Designing a nanobody against YokF

The target is the SPBc2 prophage-derived endonuclease YokF, or possibly one domain of it: MTSHIVVAVYLCAATCQPQQLRVWDGDSFLIGMKHGSERVRVLGLDTAEIDGKCSYEIQMAKKAKRRLAELANGQRIQILRNGKDKYGRTLARVLVNGNDVSQILINEGLARPWHGHREPWC

The starting nanobody, numbered sequentially along its chain, is: QVQLQESGGGLVQAGGSLRLSCAASGRTSGINSMGWYRQAPGKERELVATILSPGDTKYADSVRGRFTIARDNAKNTVYLQMNSLNPEDTAVYYCNAQALDVELEGLVDYWGQGTQVTVSS

The predicted pose of the binder on its target:
């Protein structure tokens, strides 16, 4: 069964509003708890897949998911939206207290920079 | 995962003041909010005050203007300054923390053991 991690955040634009996120993996989450909630894909990174081809990829995906949840939980989050992909996900830069979450995950070795294509994890 | 240790309760005369402290230990990095609840004999536990991670506060109407909640993030400690106490404030005061538990994949509430506050006239 595929699961998500629920976190509580403060979504900030002109003002900050409390919200829950459902972290699906290391580069995506849903905003809110309802069906049809906005799906966000974090720009700038390539993360391992939860249903990856090898145990290493699966383990890295689990670590990245947990880390994204930990980074976001309890924090001020800015979502800088920049279009949608062909699956209807909002493409965005995501800032945690002003720091780009993709850079944090890359620096911690839990993601790779996005170079326009997916690199193998196995 | 999170342990809460309360202190500062006791006996005080009406009109007096007390400061409660609650120190969090364990996996404190995941705490979203901390706060105080109270329960008087024969009554249900009720919210007194809560402070959120960004610093926003909420108070029960019955204590607004008299009680102040504050947090020392470096010590993972929350304080409740209680002024202008009256006998209706007599209760056991419980510290609460809500925190992320990644193993349970969600938010969990943790509670302290409680500290007695008794306000005599």
């Amino acid at each position: 069964m595929t699961s998500h991690i629920v976190v509580a955040v403060y979504l900030c634009a002109a003002t900050c509003q409390p919200q829950q996120l459902r972290v699906w993996d290391g580069d995506s989450f849903l905003i809110g708890m309802k069906h049809g909630s906005e799906r966000v894909r974090v720009l700038g990174l390539d993360t391992a897949e939860i249903d990856g081809k090898c145990s290493y990829e699966i383990q890295m995906a689990k670590k990245a998911k947990r880390r994204l949840a930990e980074l976001a939980n309890g924090q001020r989050i800015q979502i800088l939206r920049n279009g949608k992909d062909k699956y209807g996900r909002t493409l965005a830069r995501v800032l945690v207290n002003g720091n780009d979450v993709s850079q944090i995950l890359i620096n911690e070795g839990l993601a790779r920079p996005w170079h326009g294509h997916r690199e193998p994890w196995c | 995962q999170v342990q809460l240790q309360e202190s500062g309760g006791g006996l005080v005369q009406a009109g007096g003041s007390l400061r409660l402290s609650c120190a969090a230990s364990g996996r404190t990095s995941g705490i979203n909010s901390m706060g105080w609840y109270r329960q008087a004999p024969g009554k249900e536990r009720e919210l007194v005050a809560t402070i959120l991670s960004p610093g926003d506060t909420k108070y029960a109407d019955s204590v607004r203007g008299r009680f102040t909640i504050a947090r020392d993030n470096a010590k993972n400690t929350v304080y409740l300054q209680m002024n202008s106490l009256n006998p209706e404030d007599t209760a056991v005061y419980y510290c609460n923390a809500q925190a992320l538990d990644v193993e349970l994949e969600g938010l969990v509430d943790y509670w302290g053991q409680g500290t007695q506050v008794t306000v005599s006239s």

All structures and binding outcomes here are model predictions, not measurements.

Trial 1 combines N32L, S53L, L100I and E105Y, and ranks worse than the starting design. Originally, N32 in CDR1 and S53 in CDR2 hydrogen-bond to the target's G74 backbone, which leucine side chains cannot do. In CDR3, L100 rests against the target's V7, A69, E70 and N73, while E105 bonds to S3 and pairs backbones with V6. The variant has no reliable placement, so its contacts are unknown.

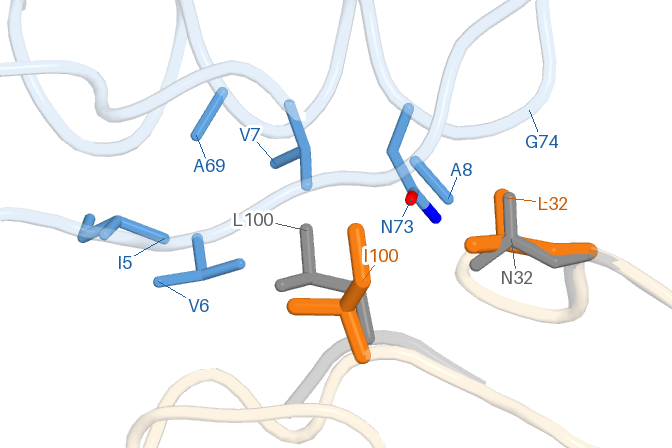
L100I and N32L, overlaid on the earlier pose near the target's V7, N73 and G74, with old side chains gray, new ones orange and target residues blue. The close-ups each come from a single predicted structure, whose polar contacts are dashed; only those that persist from model to model count as bonds in the text.

Trial 2, S53D with E105M, is predicted to be severely damaging, and docking is again uncertain. Aspartate may put a charge against the target's G74 carbonyl, while methionine lacks the carboxylate suited to bonding with S3.

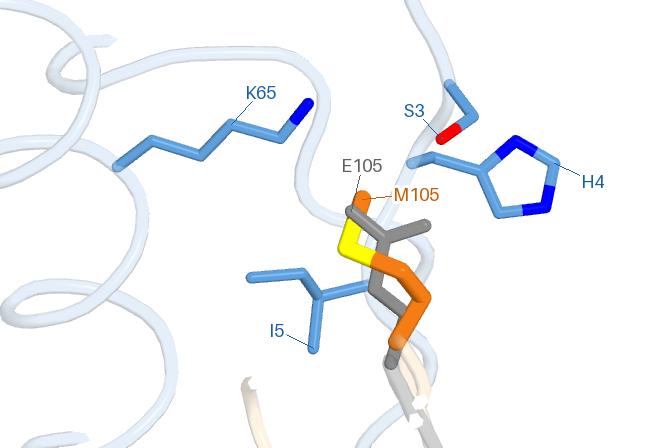
E105M beside the target's S3, I5 and K65.

Trial 3 makes L52Y, S53Q, L100M and L107R, and ranks far worse, without a dependable pose. The binder's L52 had leaned on the target's Y10, and L107 had only grazed V6, A8, Q20 and N73. Arginine may suit that partly nonpolar patch poorly.

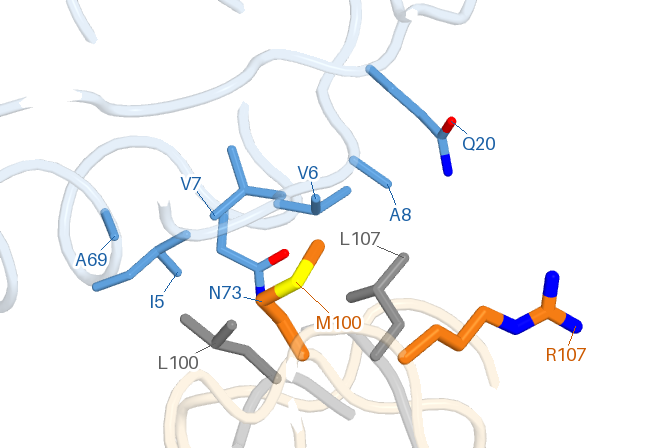
L100M and L107R, overlaid on the earlier pose near the target's V7, A8 and A69.

With S53I and L107F in trial 4, the modelled interface deteriorates sharply and the orientation is unresolved. Isoleucine removes the hydroxyl facing the target's G74, and phenylalanine adds bulk near its V6 and A8. Either could be responsible.

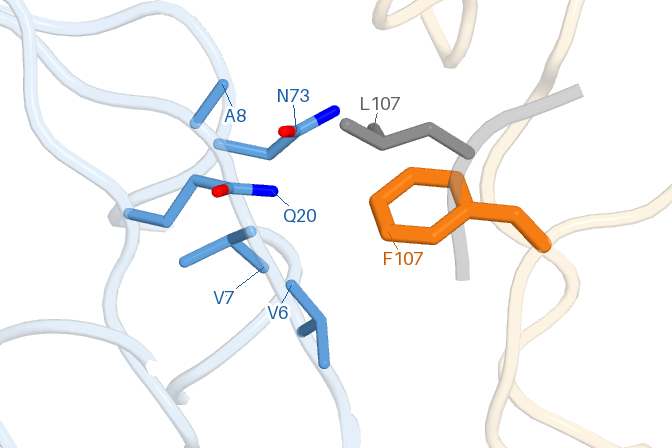
L107F near the target's V6, A8 and Q20.

Trial 5 pairs G30N with L52F and is predicted to bind better, becoming the running best. N30 keeps glycine's backbone bond to the target's N73. F52 holds no steady contact, and N32 loses its bond to G74, but the binder's D56 now meets the target's Y10 and forms a salt bridge with R76. The benefit may therefore be indirect, through a shift of CDR2.

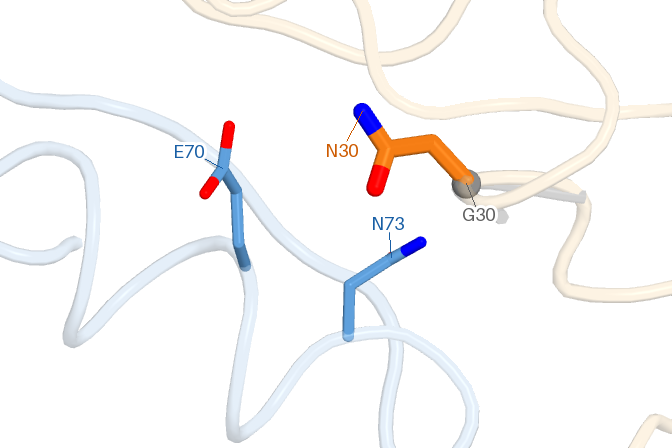
G30N beside the target's E70 and N73.

Trial 6 introduces S53G, L100T and E105A, and is predicted to destabilize the complex greatly, leaving no trustworthy pose. Each side chain shrinks, plausibly sacrificing the bond to the target's G74, nonpolar cover over V7 and A69, and the salt bridge that E105 makes with K65 in the running best.

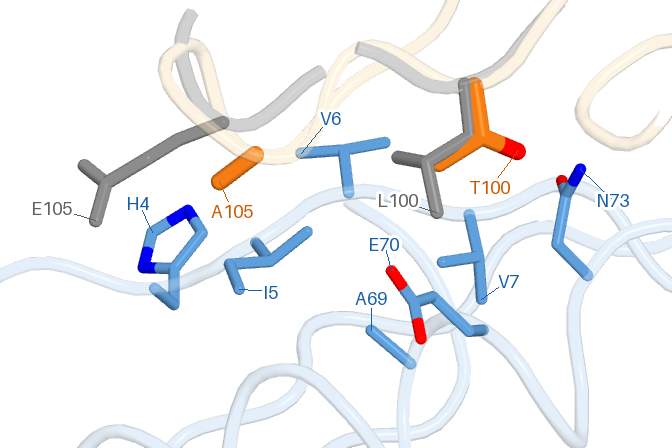
L100T and E105A, overlaid on the earlier pose near the target's I5, V7 and A69.

Trial 7, with P54L, D56Y and E105K, ranks worse. L54 and Y56 both touch the target's Y10, and Y56 reaches C16 and P18, but the bridge to R76 disappears. K105 forfeits glutamate's contacts and brings positive charge near the target's R66. The lost pairings and likely repulsion seem to outweigh the added packing.

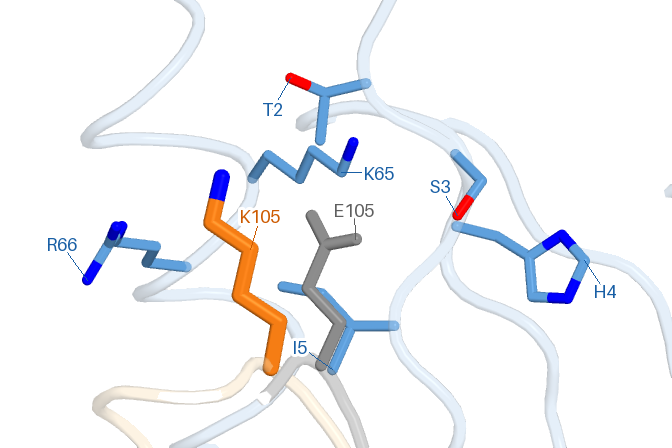
E105K near the target's S3, K65 and R66.

S53H, L100F and G106L, in trial 8, are predicted to be highly damaging, and the model cannot settle on a placement. Rings might crowd the target's G74 and the patch around V7, while leucine restricts CDR3 where glycine had just brushed the target's I5 and V6.

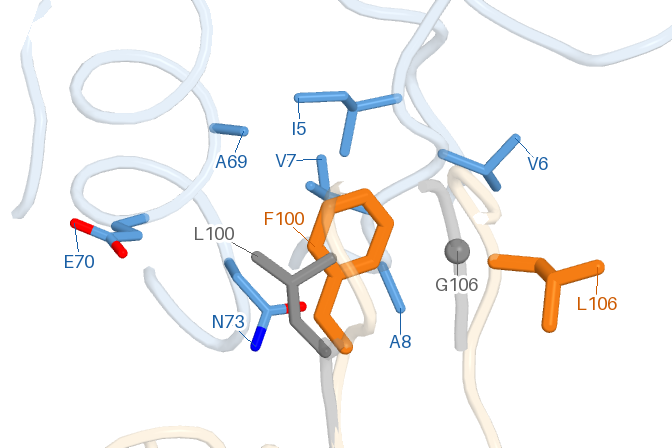
L100F and G106L, overlaid on the earlier pose near the target's I5, V7 and A69.

Trial 9 tests G106P with L107I and ranks far worse, with the binding mode undetermined. In the running best, L107 lies against the target's V7 and A8. Proline and beta-branched isoleucine both constrain the backbone, perhaps disturbing the neighbouring pairing of E105 with the target's V6.

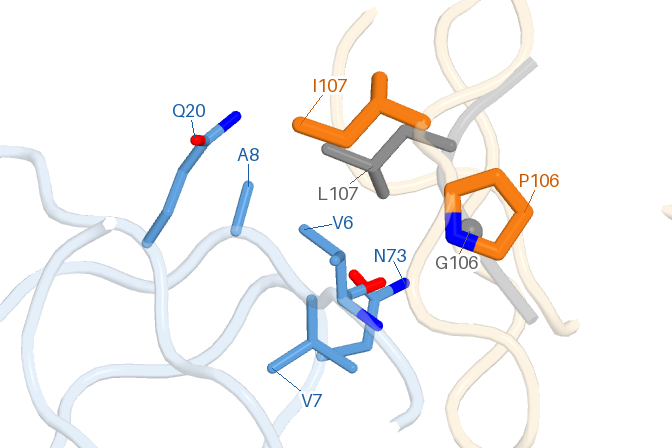
L107I and G106P beside the target's V6, V7 and A8.

Trial 10 brings P54G, D56F and E103D, and is predicted to bind worse. G54 keeps proline's backbone bond to the target's R76 but not its packing, and F56 touches Y10 without bridging to R76. D103 preserves glutamate's salt bridge with the target's R66, while the binder's N32 loses its bond to N73.

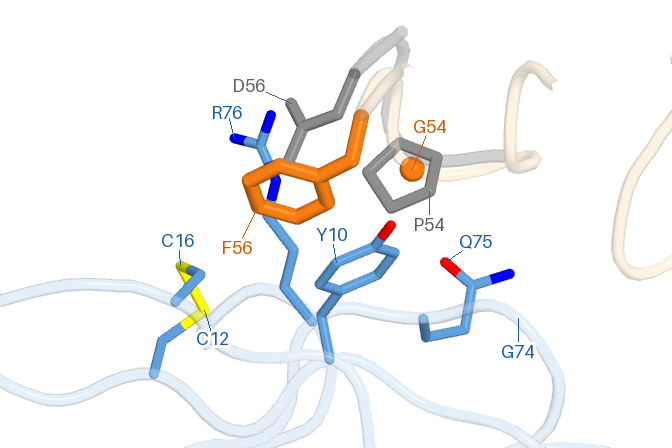
P54G and D56F near the target's Y10, G74 and R76.

Trial 11 combines P54G, D56V and A99I, and the modelled interface improves greatly, giving a new running best. G54 bonds to the target's R76 and now to the G74 backbone too. V56 trades the salt bridge for packing against both Y10 and R76, and the binder's N32 and S53 gain bonds to the backbones of A8 and N73, respectively. Since P54G also appears in trial 10, glycine alone seems insufficient. Compact valine may help the loop settle, though I99 could contribute despite having, like alanine, no steady target contact.

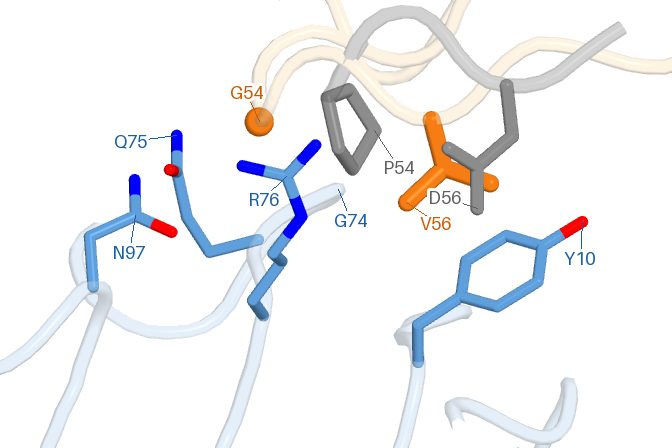
P54G and D56V near the target's Y10, G74 and R76.

In trial 12, F52Y with G54N ranks far worse and yields no credible pose. F52 had come to rest on the target's Y10, where an extra hydroxyl may fit poorly. Asparagine may hinder the close backbone approach to G74 that glycine allows.

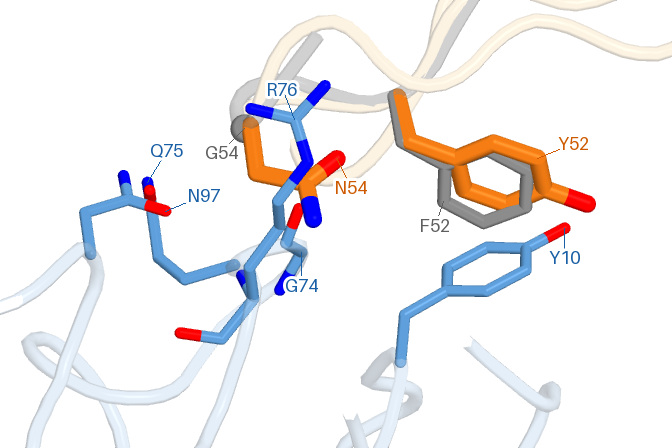
G54N and F52Y, overlaid on the earlier pose near the target's Y10, G74 and R76.

Trial 13 makes N32T, S53A, V102L and E103D, is predicted to be advantageous, and becomes the running best. T32 retains a bond to the target's N73 and touches A8 instead of bonding to it. A53 gives up serine's bonds to N73 and Q75 but nestles against G74, backbone bonded to backbone, so the hydroxyl appears dispensable here. L102 adds a backbone bond to the target's R66 and reaches E70, while D103 keeps the R66 bridge. The binder's F52 also spreads onto A8, V9 and G74. Closer packing may explain the gain, but no single replacement can claim it.

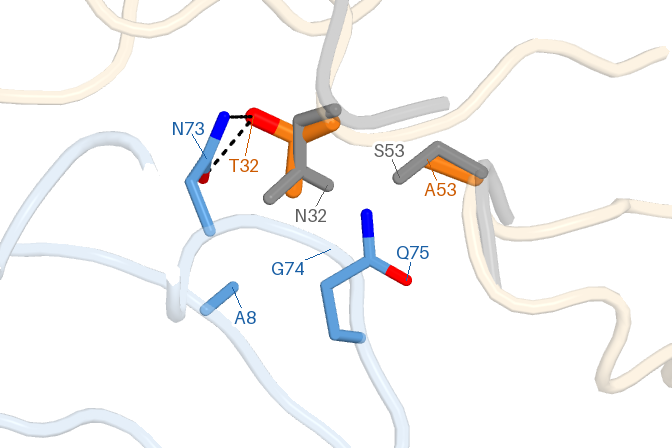
N32T and S53A beside the target's A8, N73 and G74.

Trial 14, with N30D, G54R and L102W, is predicted to bind much worse, and its placement is unreliable. Aspartate could repel the target's E70, arginine could repel R76, and tryptophan may be too large where leucine lies along the helix at R66 and E70.

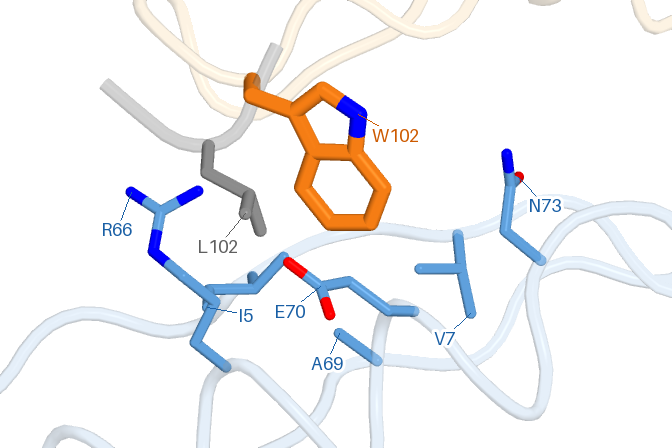
L102W near the target's R66, A69 and E70.

With I31Q, F52L and G55E in trial 15, the modelled interface deteriorates markedly. Q31, like isoleucine, only skims the target's N73. L52 loses phenylalanine's contact with A8, and E55 touches Y10 without bridging to nearby R76. The binder's A53 and G54 both lose their backbone bonds to G74, suggesting that CDR2 has slipped.

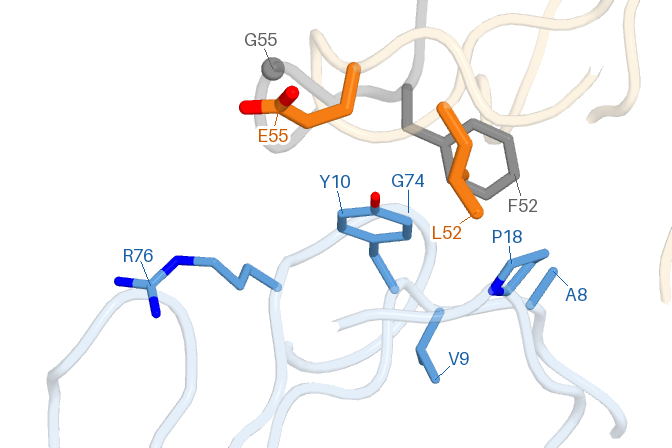
F52L and G55E near the target's A8, Y10 and R76.

The overall best comes from trial 13 and carries G30N, N32T, L52F, S53A, P54G, D56V, A99I, V102L and E103D. It ranks far better than the start, with a confidently predicted interface: QVQLQESGGGLVQAGGSLRLSCAASGRTSNITSMGWYRQAPGKERELVATIFAGGVTKYADSVRGRFTIARDNAKNTVYLQMNSLNPEDTAVYYCNAQILDLDLEGLVDYWGQGTQVTVSS

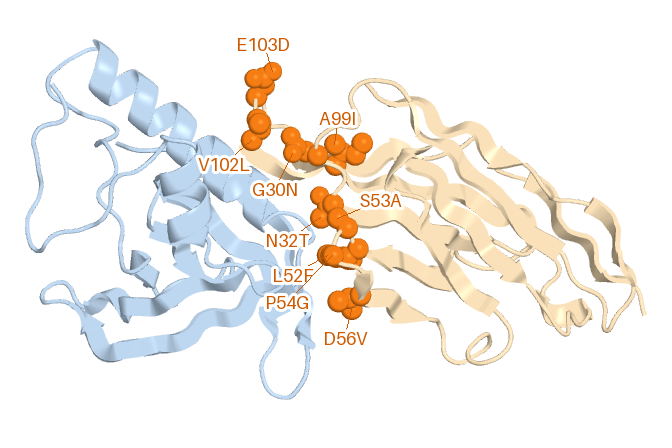
The final complex, with the target pale blue, the binder pale orange and side chains that differ from the start as orange spheres.

The predictions favor a binder that fits closely against this target's exposed backbone. In CDR1, that means N30 bonding through its backbone to the target's N73, with a small polar T32 alongside. In CDR2, it means small A53 and G54 against the target's G74, aromatic F52 across A8 to Y10, and compact, nonpolar V56 against Y10 and R76. In CDR3, the predictions favor leucines at 100, 102 and 107 over the target's strand and helix, an acid at 103 for R66, and glutamate at 105 for S3 and K65.

They disfavor large side chains at binder positions 53 and 54, tyrosine at 52, positive charge at 105, and bulk or stiffness at 106 and 107. Because every trial changes several residues together, these preferences remain inferences from combinations.